# A nanobody against a Bacteroidota SH3 domain-containing protein

A loop proline was the landmark of this site on the target, an SH3 domain-containing protein from Bacteroidota. The starting design, a 112-residue nanobody, surrounded its ring with side chains from CDR1, CDR2 and the framework. All structures and binding effects described here were inferred by computation, and none was observed experimentally.

Target sequence (possibly one domain of the protein): MKTLTTILTLLILIGCSNHKSETSSTENRTELIPEPEQDTQEALDEPQVDQNTNKNEKCNCKGIVDWEQDVKVPVYNKPNGQLIDTVSHDIEGEDFLTFNLFDSEEDYFKVEIRRAISGQAKSGWIKKDDYLGTYASNYSDSDTLFLYSNPDKSSAPTDTITKYYTELYQILDCKSNWVKVRMEKGNKEYQGWMEPGMQCPSPYTTCN

Starting nanobody: EVQLVESGGGLVQAGGSLRLSCVASGIILDDDFMAWYRQPPGNERDWVATIVRSSTKYADSVKGRFTVSRDNAKNTLYLQMNSLEPEDTATYYCWDKETDIWGQGTLVTVSS

Predicted structure:
Amino acid sequence: MKTLTTILTLLILIGCSNHKSETSSTENRTELIPEPEQDTQEALDEPQVDQNTNKNEKCNCKGIVDWEQDVKVPVYNKPNGQLIDTVSHDIEGEDFLTFNLFDSEEDYFKVEIRRAISGQAKSGWIKKDDYLGTYASNYSDSDTLFLYSNPDKSSAPTDTITKYYTELYQILDCKSNWVKVRMEKGNKEYQGWMEPGMQCPSPYTTCN
Amino acid sequence: EVQLVESGGGLVQAGGSLRLSCVASGIILDDDFMAWYRQPPGNERDWVATIVRSSTKYADSVKGRFTVSRDNAKNTLYLQMNSLEPEDTATYYCWDKETDIWGQGTLVTVSS
């Protein structure tokens, strides 16, 4: 049962995507910061419960496109908008699509998507589908992966997964650093919010 | 028929302790996903604690004071409540996720 690990190790000789930050994106790129003393809208440290009507980013998460599927992912300029690109894995090069996730609408995610090793990032909207997800970080059979009713560790668990599974957890939604996920195994369906520490959005490592 | 029956509630002074029991009949609790909830007077039902196999989770308001456990030989789920506060006053319910069955509840009143 170590095939996954073996595959990941072979890929890891690249070591690129699991390094920090590739962040091409400095998402806040313009944010060079003098120690400003701005007063009015200091950063909202208060718990952002929701009143996110002012177009701030809803989340800051990562995801992957299922490396076992040879899919073409259309990228749009807005939900239900115009196609601006189509991206795909480089399967022969084992250079798989990953994305940063910033917003979630009914049927679309706002992302920066790229091939992990070589691709230039593309910003846009991609349609939600079951090949967009994250793996779970590895955990032993004596532990349990909890999924929660809200993106908050103090909320009630909705599901638990007591055996570690290597399947992709489809991302349904995001908030802060949490993702709402769904996974089916053996006629059972699991769904709930996955905490950041249990997310493993990489096809190259099991995050342990 | 499948039933969950809570007991052990009552009147206790702040700082005191109680142990609630939830006895199952008609099913074997084993390692099931089970939880305790409570409903304060006039309010909605709030999550308190969850147990699945040996793993446990607690609402912030009860961490460090309450402990959920179960005894499979007695087919019983427990909630040990220590350092009780007036805000813990509620009817406490146990719940089994797989069957979606609730108990009838047991009232806990914490006097100041």
């Amino acid at each position: 049962m170590k095939t996954l690990t073996t595959i990941l190790t072979l890929l890891i000789l690249i070591g690129c995507s699991n390094h920090k930050s590739e962040t091409s994106s400095t998402e806040n790129r313009t944010e060079l910061i003098p120690e400003p003393e701005q007063d009015t809208q200091e950063a909202l440290d208060e718990p952002q419960v929701d009143q996110n009507t002012n177009k701030n980013e809803k989340c800051n998460c990562k995801g992957i496109v299922d490396w076992e599927q040879d899919v073409k992912v259309p990228v749009y300029n807005k939900p239900n908008g115009q196609l601006i690109d189509t991206v795909s894995h480089d399967i022969e090069g084992e250079d798989f699509l990953t994305f940063n996730l910033f917003d979630s609408e009914e049927d679309y995610f706002k992302v920066e998507i790229r091939r992990a090793i070589s691709g230039q990032a593309k910003s846009g909207w991609i349609k939600k589908d079951d090949y967009l997800g994250t793996y779970a970080s590895n955990y032993s059979d004596s532990d349990t992966l909890f999924l929660y009713s809200n993106p908050d560790k103090s909320s009630a668990p909705t599901d638990t997964i007591t055996k570690y599974y290597t399947e992709l957890y489809q991302i349904l939604d995001c908030k802060s650093n949490w993702v709402k996920v769904r996974m089916e195994k053996g006629n059972k369906e699991y769904q709930g919010w996955m905490e950041p520490g249990m997310q493993c959005p990489s096809p190259y490592t099991t995050c342990n | 028929e499948v039933q969950l029956v809570e007991s052990g509630g009552g009147l206790v002074q702040a700082g005191g302790s109680l142990r609630l029991s939830c006895v199952a009949s008609g099913i074997i609790l084993d390692d099931d996903f089970m939880a305790w909830y409570r409903q304060p007077p006039g309010n909605e039902r709030d999550w308190v604690a969850t147990i699945v196999r040996s793993s446990t989770k607690y609402a912030d308001s009860v961490k460090g004071r309450f402990t959920v456990s179960r005894d499979n030989a007695k087919n019983t789920l427990y909630l040990q409540m220590n350092s009780l506060e007036p805000e813990d006053t509620a009817t406490y319910y146990c719940w089994d996720k797989e069957t979606d069955i609730w108990g009838q509840g047991t009232l806990v009143t914490v006097s100041s």

Residues are numbered sequentially along each chain, without an antibody numbering scheme. The proline, target P157, lay against binder F33, W47, T50 and K57. Binder K57 also hydrogen-bonded to target Y148, and binder K97 formed a salt bridge with target D159. Each variant was made from, and compared with, the best design so far, called the parent sequence.

## CDR1 and CDR2 over the T160 strand

V52H changed a CDR2 valine that rested on target T160. Predicted affinity fell, and the variant had no reliable placement on the target. A larger, more polar ring may have suited the threonine less well than a compact hydrocarbon.

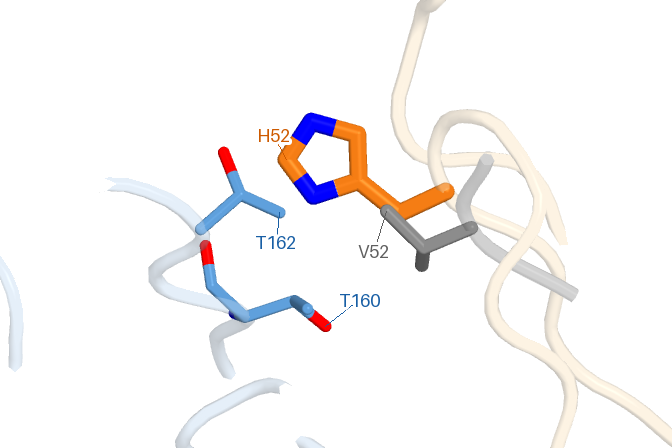
V52H near target T160 and T162, with the old side chain in gray, the new one in orange and target residues in blue. Dashes in these pictures mark polar contacts in a single prediction; a bond that most other predictions lack is treated as absent in the text.

L29I and F33M were made together in CDR1. L29 had no consistent target contact, while F33 lay across target P157, T158, D159 and T160. The calculation favored the pair, which became the parent sequence. I29 also made no lasting contact, M33 covered the same stretch as F33, and binder R53 gained a hydrogen bond to the backbone of target T162. Flexible methionine may have followed the surface better than a rigid ring, but neither change was tested alone.

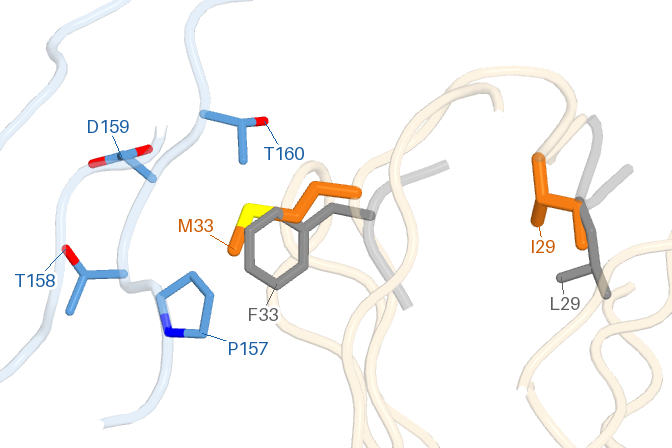
F33M and L29I, shown with target P157, T158, D159 and T160.

M33N put a short amide in place of the methionine spanning target P157 to T160. This was predicted to diminish binding sharply, and no dependable pose emerged. Asparagine probably lacked the reach and nonpolar surface to cover that stretch.

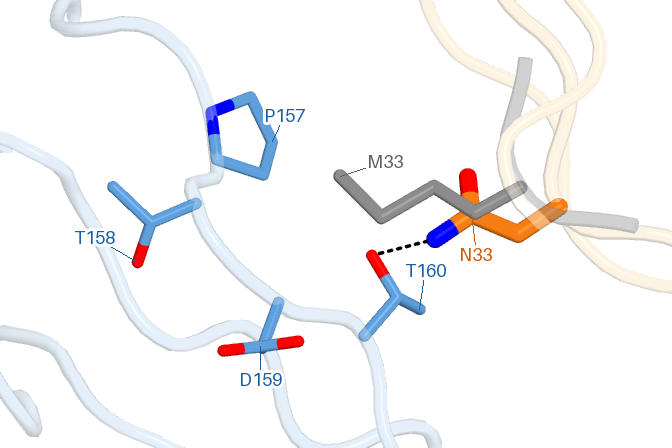
M33N beside target P157, T158, D159 and T160.

M33R gave the same position, over target P157 to T160, a long, positively charged side chain. The calculation strongly disfavored it and could not place the binder with confidence. Length was evidently insufficient, even with acidic target D159 nearby, and together with M33N this suggested a need for hydrophobic character.

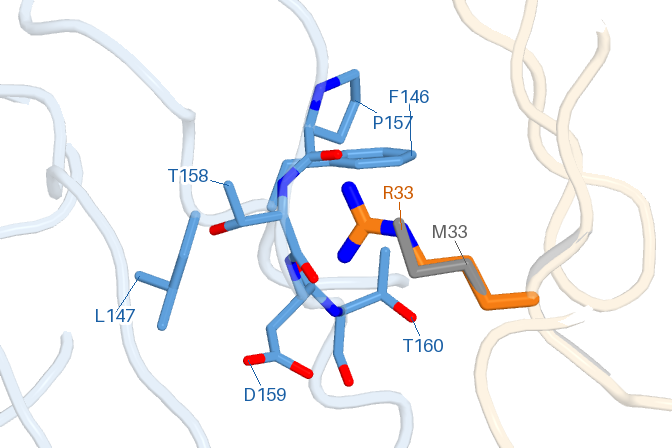
M33R laid onto the parent's pose, with target F146, L147 and P157 to T160.

## CDR2 around F146 and Y148

K57W replaced a CDR2 lysine that, in this parent sequence, leaned on target F146 and P157. Predicted affinity dropped. The tryptophan touched target F146, S155, A156 and P157 and hydrogen-bonded to the backbone of K153 and S155, but the pose shifted. Binder W47 lost target S155 and P157, and binder R53 lost its bond to target T162. The bulky ring seemed to win its contacts at the expense of others.

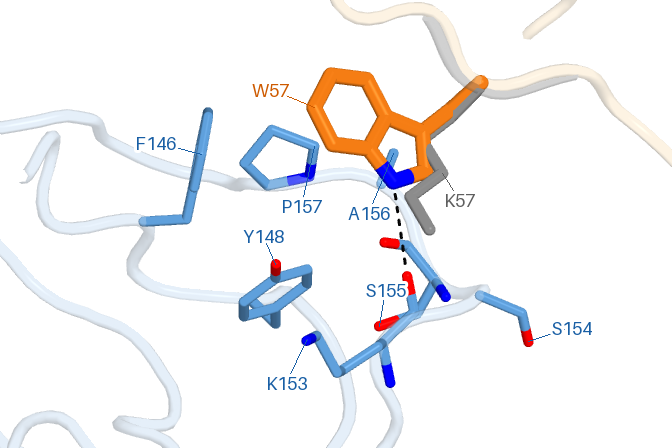
K57W with the old binder laid onto the new pose, showing target F146, Y148 and K153 to P157.

V52N altered the valine that now touched both target F146 and T160. The change was disfavored by the calculation, which left the binding pose uncertain. Asparagine is close to valine in size, so polarity was a plausible problem shared with histidine.

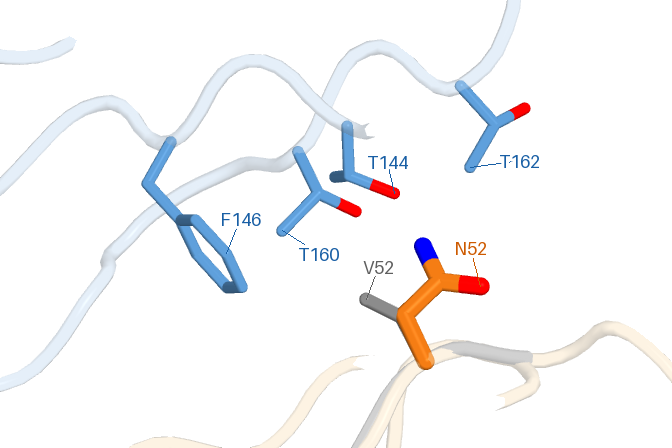
V52N laid onto the parent's pose, near target T144, F146, T160 and T162.

K57R exchanged the lysine against target F146 and P157 for another long, basic residue. It was predicted to boost binding and was carried forward. Arginine kept both contacts and hydrogen-bonded to target Y148, as the lysine had in the starting model. Binder K97 also gained a bond to the backbone of target T158. The flat guanidinium group may have reached the tyrosine more readily while the slender chain stayed against the rings.

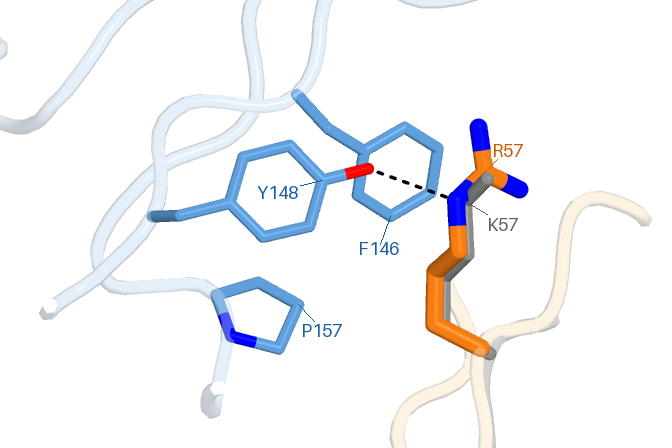
K57R among target F146, Y148 and P157.

R57G removed the side chain that touched target F146 and P157 and bonded to Y148. Predicted affinity fell steeply, with no trustworthy pose. Glycine could supply none of those interactions and may also have loosened the CDR2 backbone.

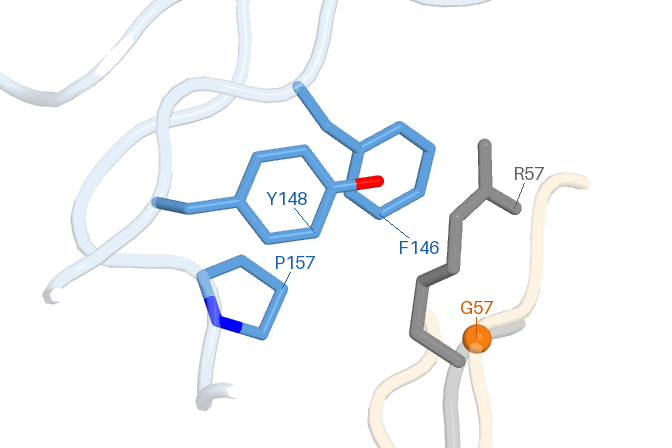
R57G with target F146, Y148 and P157.

## CDR2 from T162 to P157

R53N and S55T were combined in CDR2. R53 had lain against target T162 and hydrogen-bonded to the backbone of D141, while S55 touched target F146. The calculation disfavored the combination. N53 only grazed T162 and lacked the D141 bond, whereas T55 still met F146. Losing arginine's reach was a plausible cause, although the two changes were not separated.

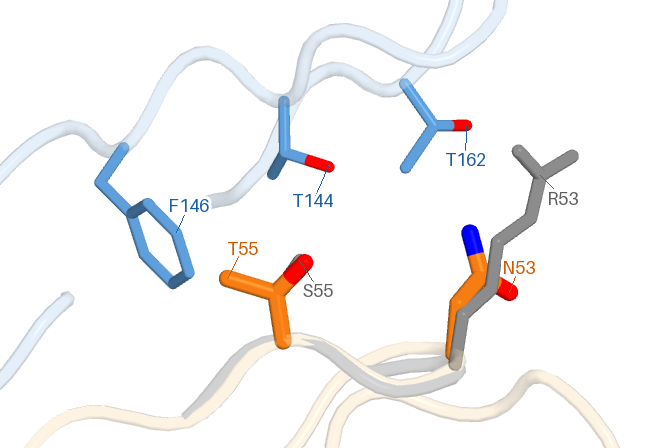
R53N and S55T with the old binder laid onto the new pose, showing target T144, F146 and T162.

T50L enlarged a CDR2 threonine that sat against target P157. A large loss of binding was predicted, and the model found no convincing placement. There may have been too little room for leucine beside the proline.

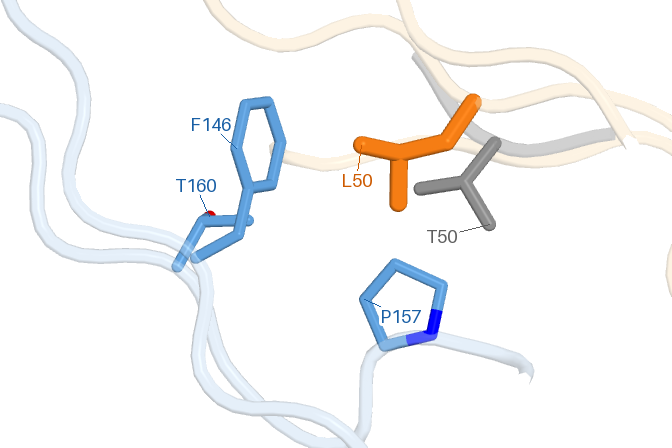
T50L near target F146, P157 and T160.

T50V kept the shape of the threonine on target P157 but swapped its hydroxyl for a methyl group. Here too, predicted affinity fell a long way. Valine still touched the proline, but binder R57 no longer did, and binder K97 lost its bond to the backbone of target T158. Size alone therefore could not explain this position. The hydroxyl may have helped organize its surroundings, though it showed no hydrogen bond to the target.

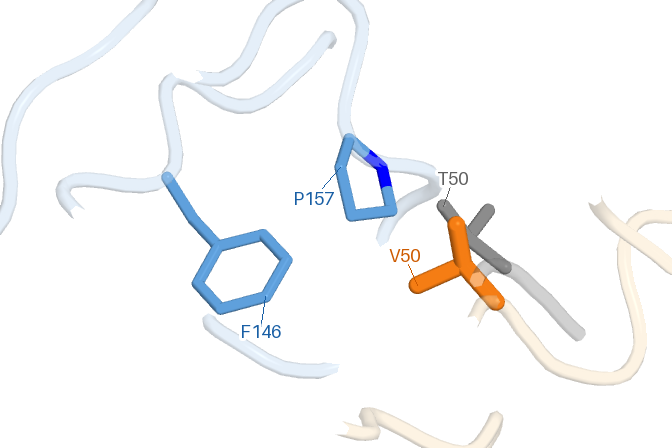
T50V beside target F146 and P157.

## The T144 and S154 loops and the surface between them

S55D added a negative charge to the CDR2 position where serine touched target F146. The calculation strongly favored it, making it the new parent sequence. Aspartate retained F146 and both contacted and hydrogen-bonded to target T144, and binder R53 gained its own bond to T144. The short carboxylate probably made a good acceptor for the threonine hydroxyl and may have helped orient the nearby arginine.

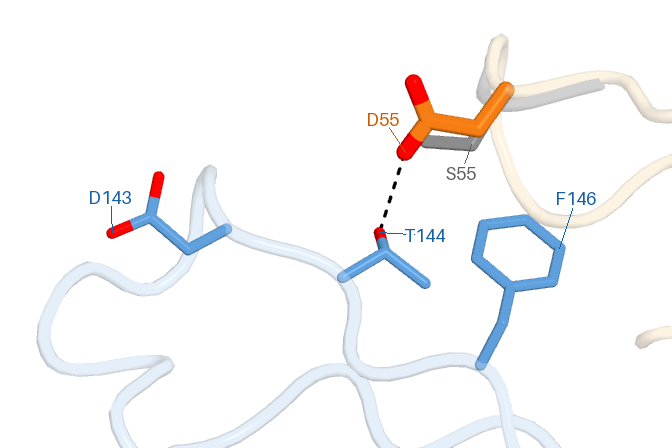
S55D with target D143, T144 and F146.

A59S added a hydroxyl to a CDR2 alanine that only brushed target S154. Predicted affinity was essentially unchanged, so alanine stayed. Serine made the same marginal contact, as might be expected at the rim of an interface.

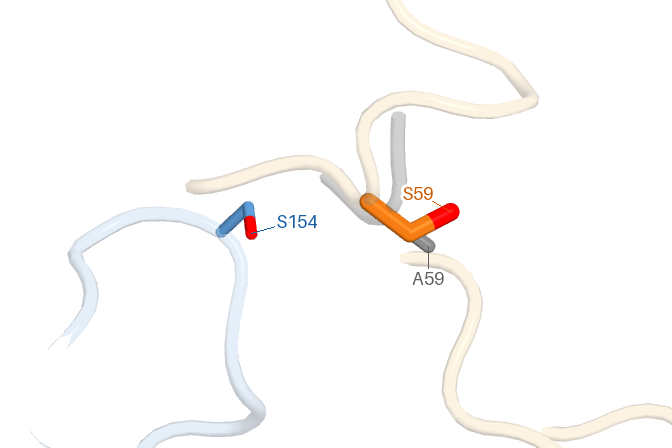
A59S next to target S154.

D55Q substituted a longer, neutral amide for the aspartate that bonded to target T144 and lay against T144 and F146. The change was predicted to diminish binding. Glutamine still touched both residues, but its hydrogen bond went to target D143, and binder R53 lost its bond to T144. The new bond apparently did not make up for the arrangement around the threonine.

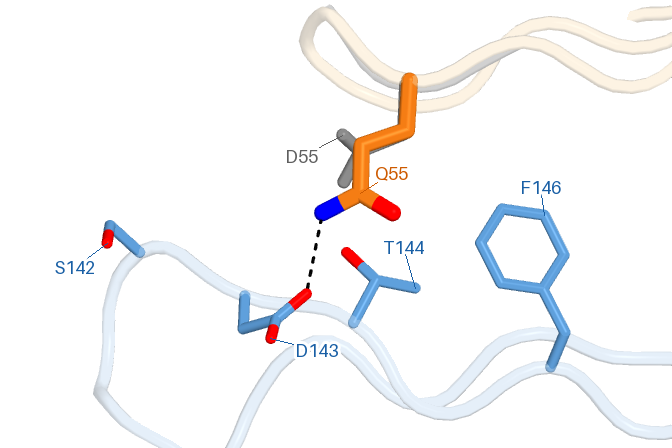
D55Q near target S142, D143, T144 and F146.

T50N and D55Y together replaced the threonine on target P157 and the aspartate on target T144 and F146. The pair was heavily disfavored by the calculation, and its pose was unreliable. Both positions had been sensitive to other substitutions, so either change, or both, could have been responsible.

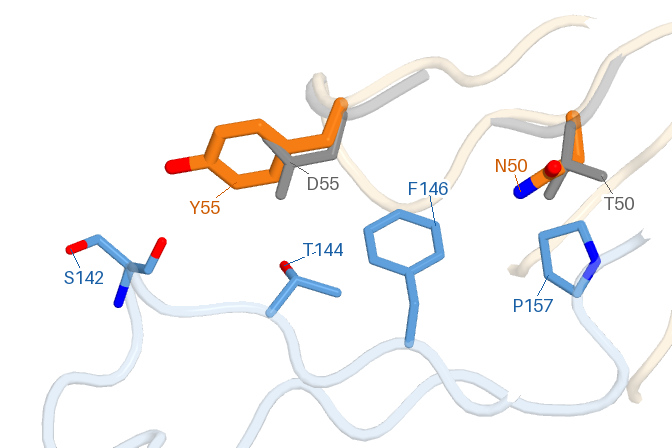
D55Y and T50N laid onto the parent's pose, with target S142, T144, F146 and P157.

A59M placed a longer hydrophobic side chain where alanine skimmed target S154. The calculation was indifferent to it, and the parent sequence was retained. Methionine hardly met S154 either, although neighboring binder D60 gained a hydrogen bond to that serine. As with A59S, the position seemed too peripheral to matter much.

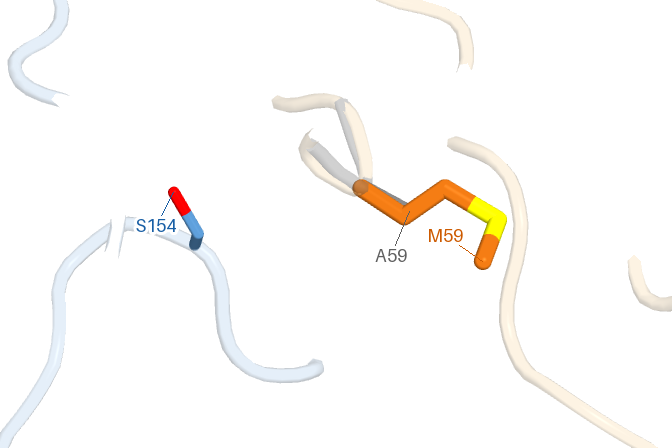
A59M with the old binder laid onto the new pose, beside target S154.

D55N removed the charge while keeping the size of the aspartate that engaged target T144 and F146. Predicted affinity fell sharply. Asparagine still bonded to T144 and touched F146, but it no longer nestled against T144, and binder R53 again lost its bond there. Both amides thus pointed to a role for the negative charge, perhaps in positioning R53. The contacts did not explain why asparagine fared worse than glutamine.

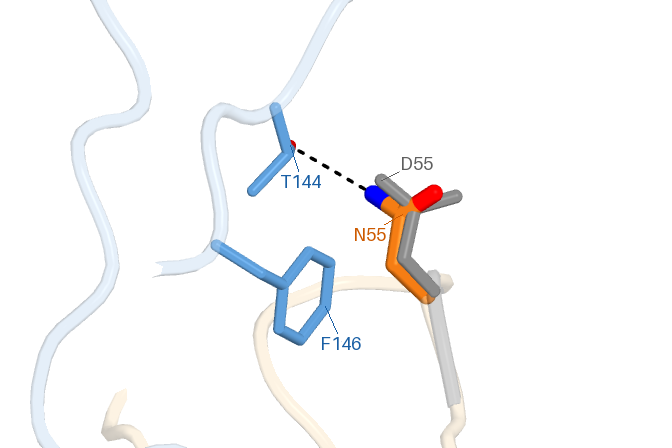
D55N with target T144 and F146.

R57V shortened the arginine that lay on target F146 and P157 and bonded to Y148. The calculation disfavored the change. Valine preserved both nonpolar contacts but could not bond to the tyrosine. Its remaining surface may explain why the loss was milder than with glycine.

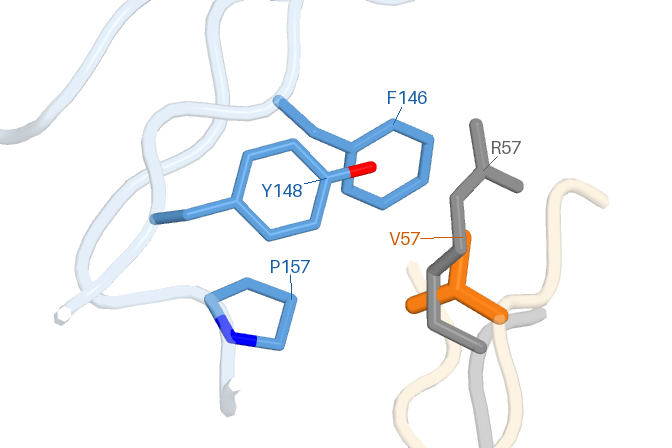
R57V among target F146, Y148 and P157.

## The whole interface

The best design carried L29I, F33M, S55D and K57R. It had a confident modelled interface and was predicted to bind far better than the starting nanobody.

Final nanobody: EVQLVESGGGLVQAGGSLRLSCVASGIIIDDDMMAWYRQPPGNERDWVATIVRSDTRYADSVKGRFTVSRDNAKNTLYLQMNSLEPEDTATYYCWDKETDIWGQGTLVTVSS

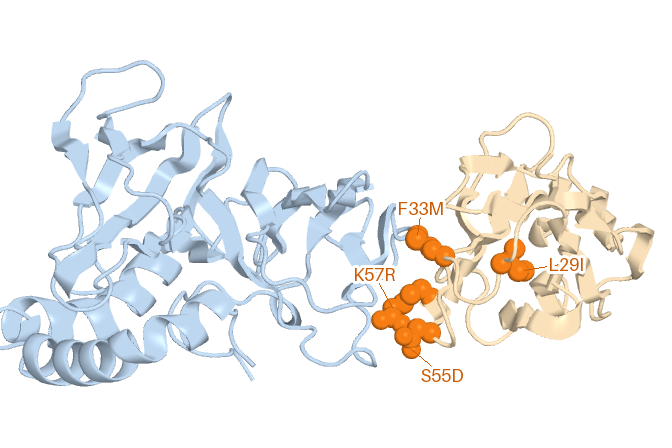
The whole final complex, with the target in pale blue, the binder in pale orange and side chains that differ from the start as orange spheres.

The predictions favored close, mostly nonpolar coverage of target F146, P157 and T160. On the binder, that meant a hydrophobic residue such as methionine at 33, a compact valine at 52 and specifically threonine at 50, alongside framework W47, which was never varied. Position 57 did best with arginine, which lay on F146 and P157 while bonding to Y148.

Around that center, the calculation favored precise polar pairing. Binder D55 and R53 both bonded to target T144, and R53 also reached the backbone of D141 and T162. In CDR3, which went untested, K97 formed a salt bridge with target D159 and bonded to the T158 backbone, while E98 paired with target K188. Binder position 59 tolerated both replacements without predicted gain.

The changes to avoid, according to these predictions, were polar or charged residues at binder 33 and 52, aliphatic replacements at 50, neutral amides at 55, and a bulky ring or a short side chain at 57.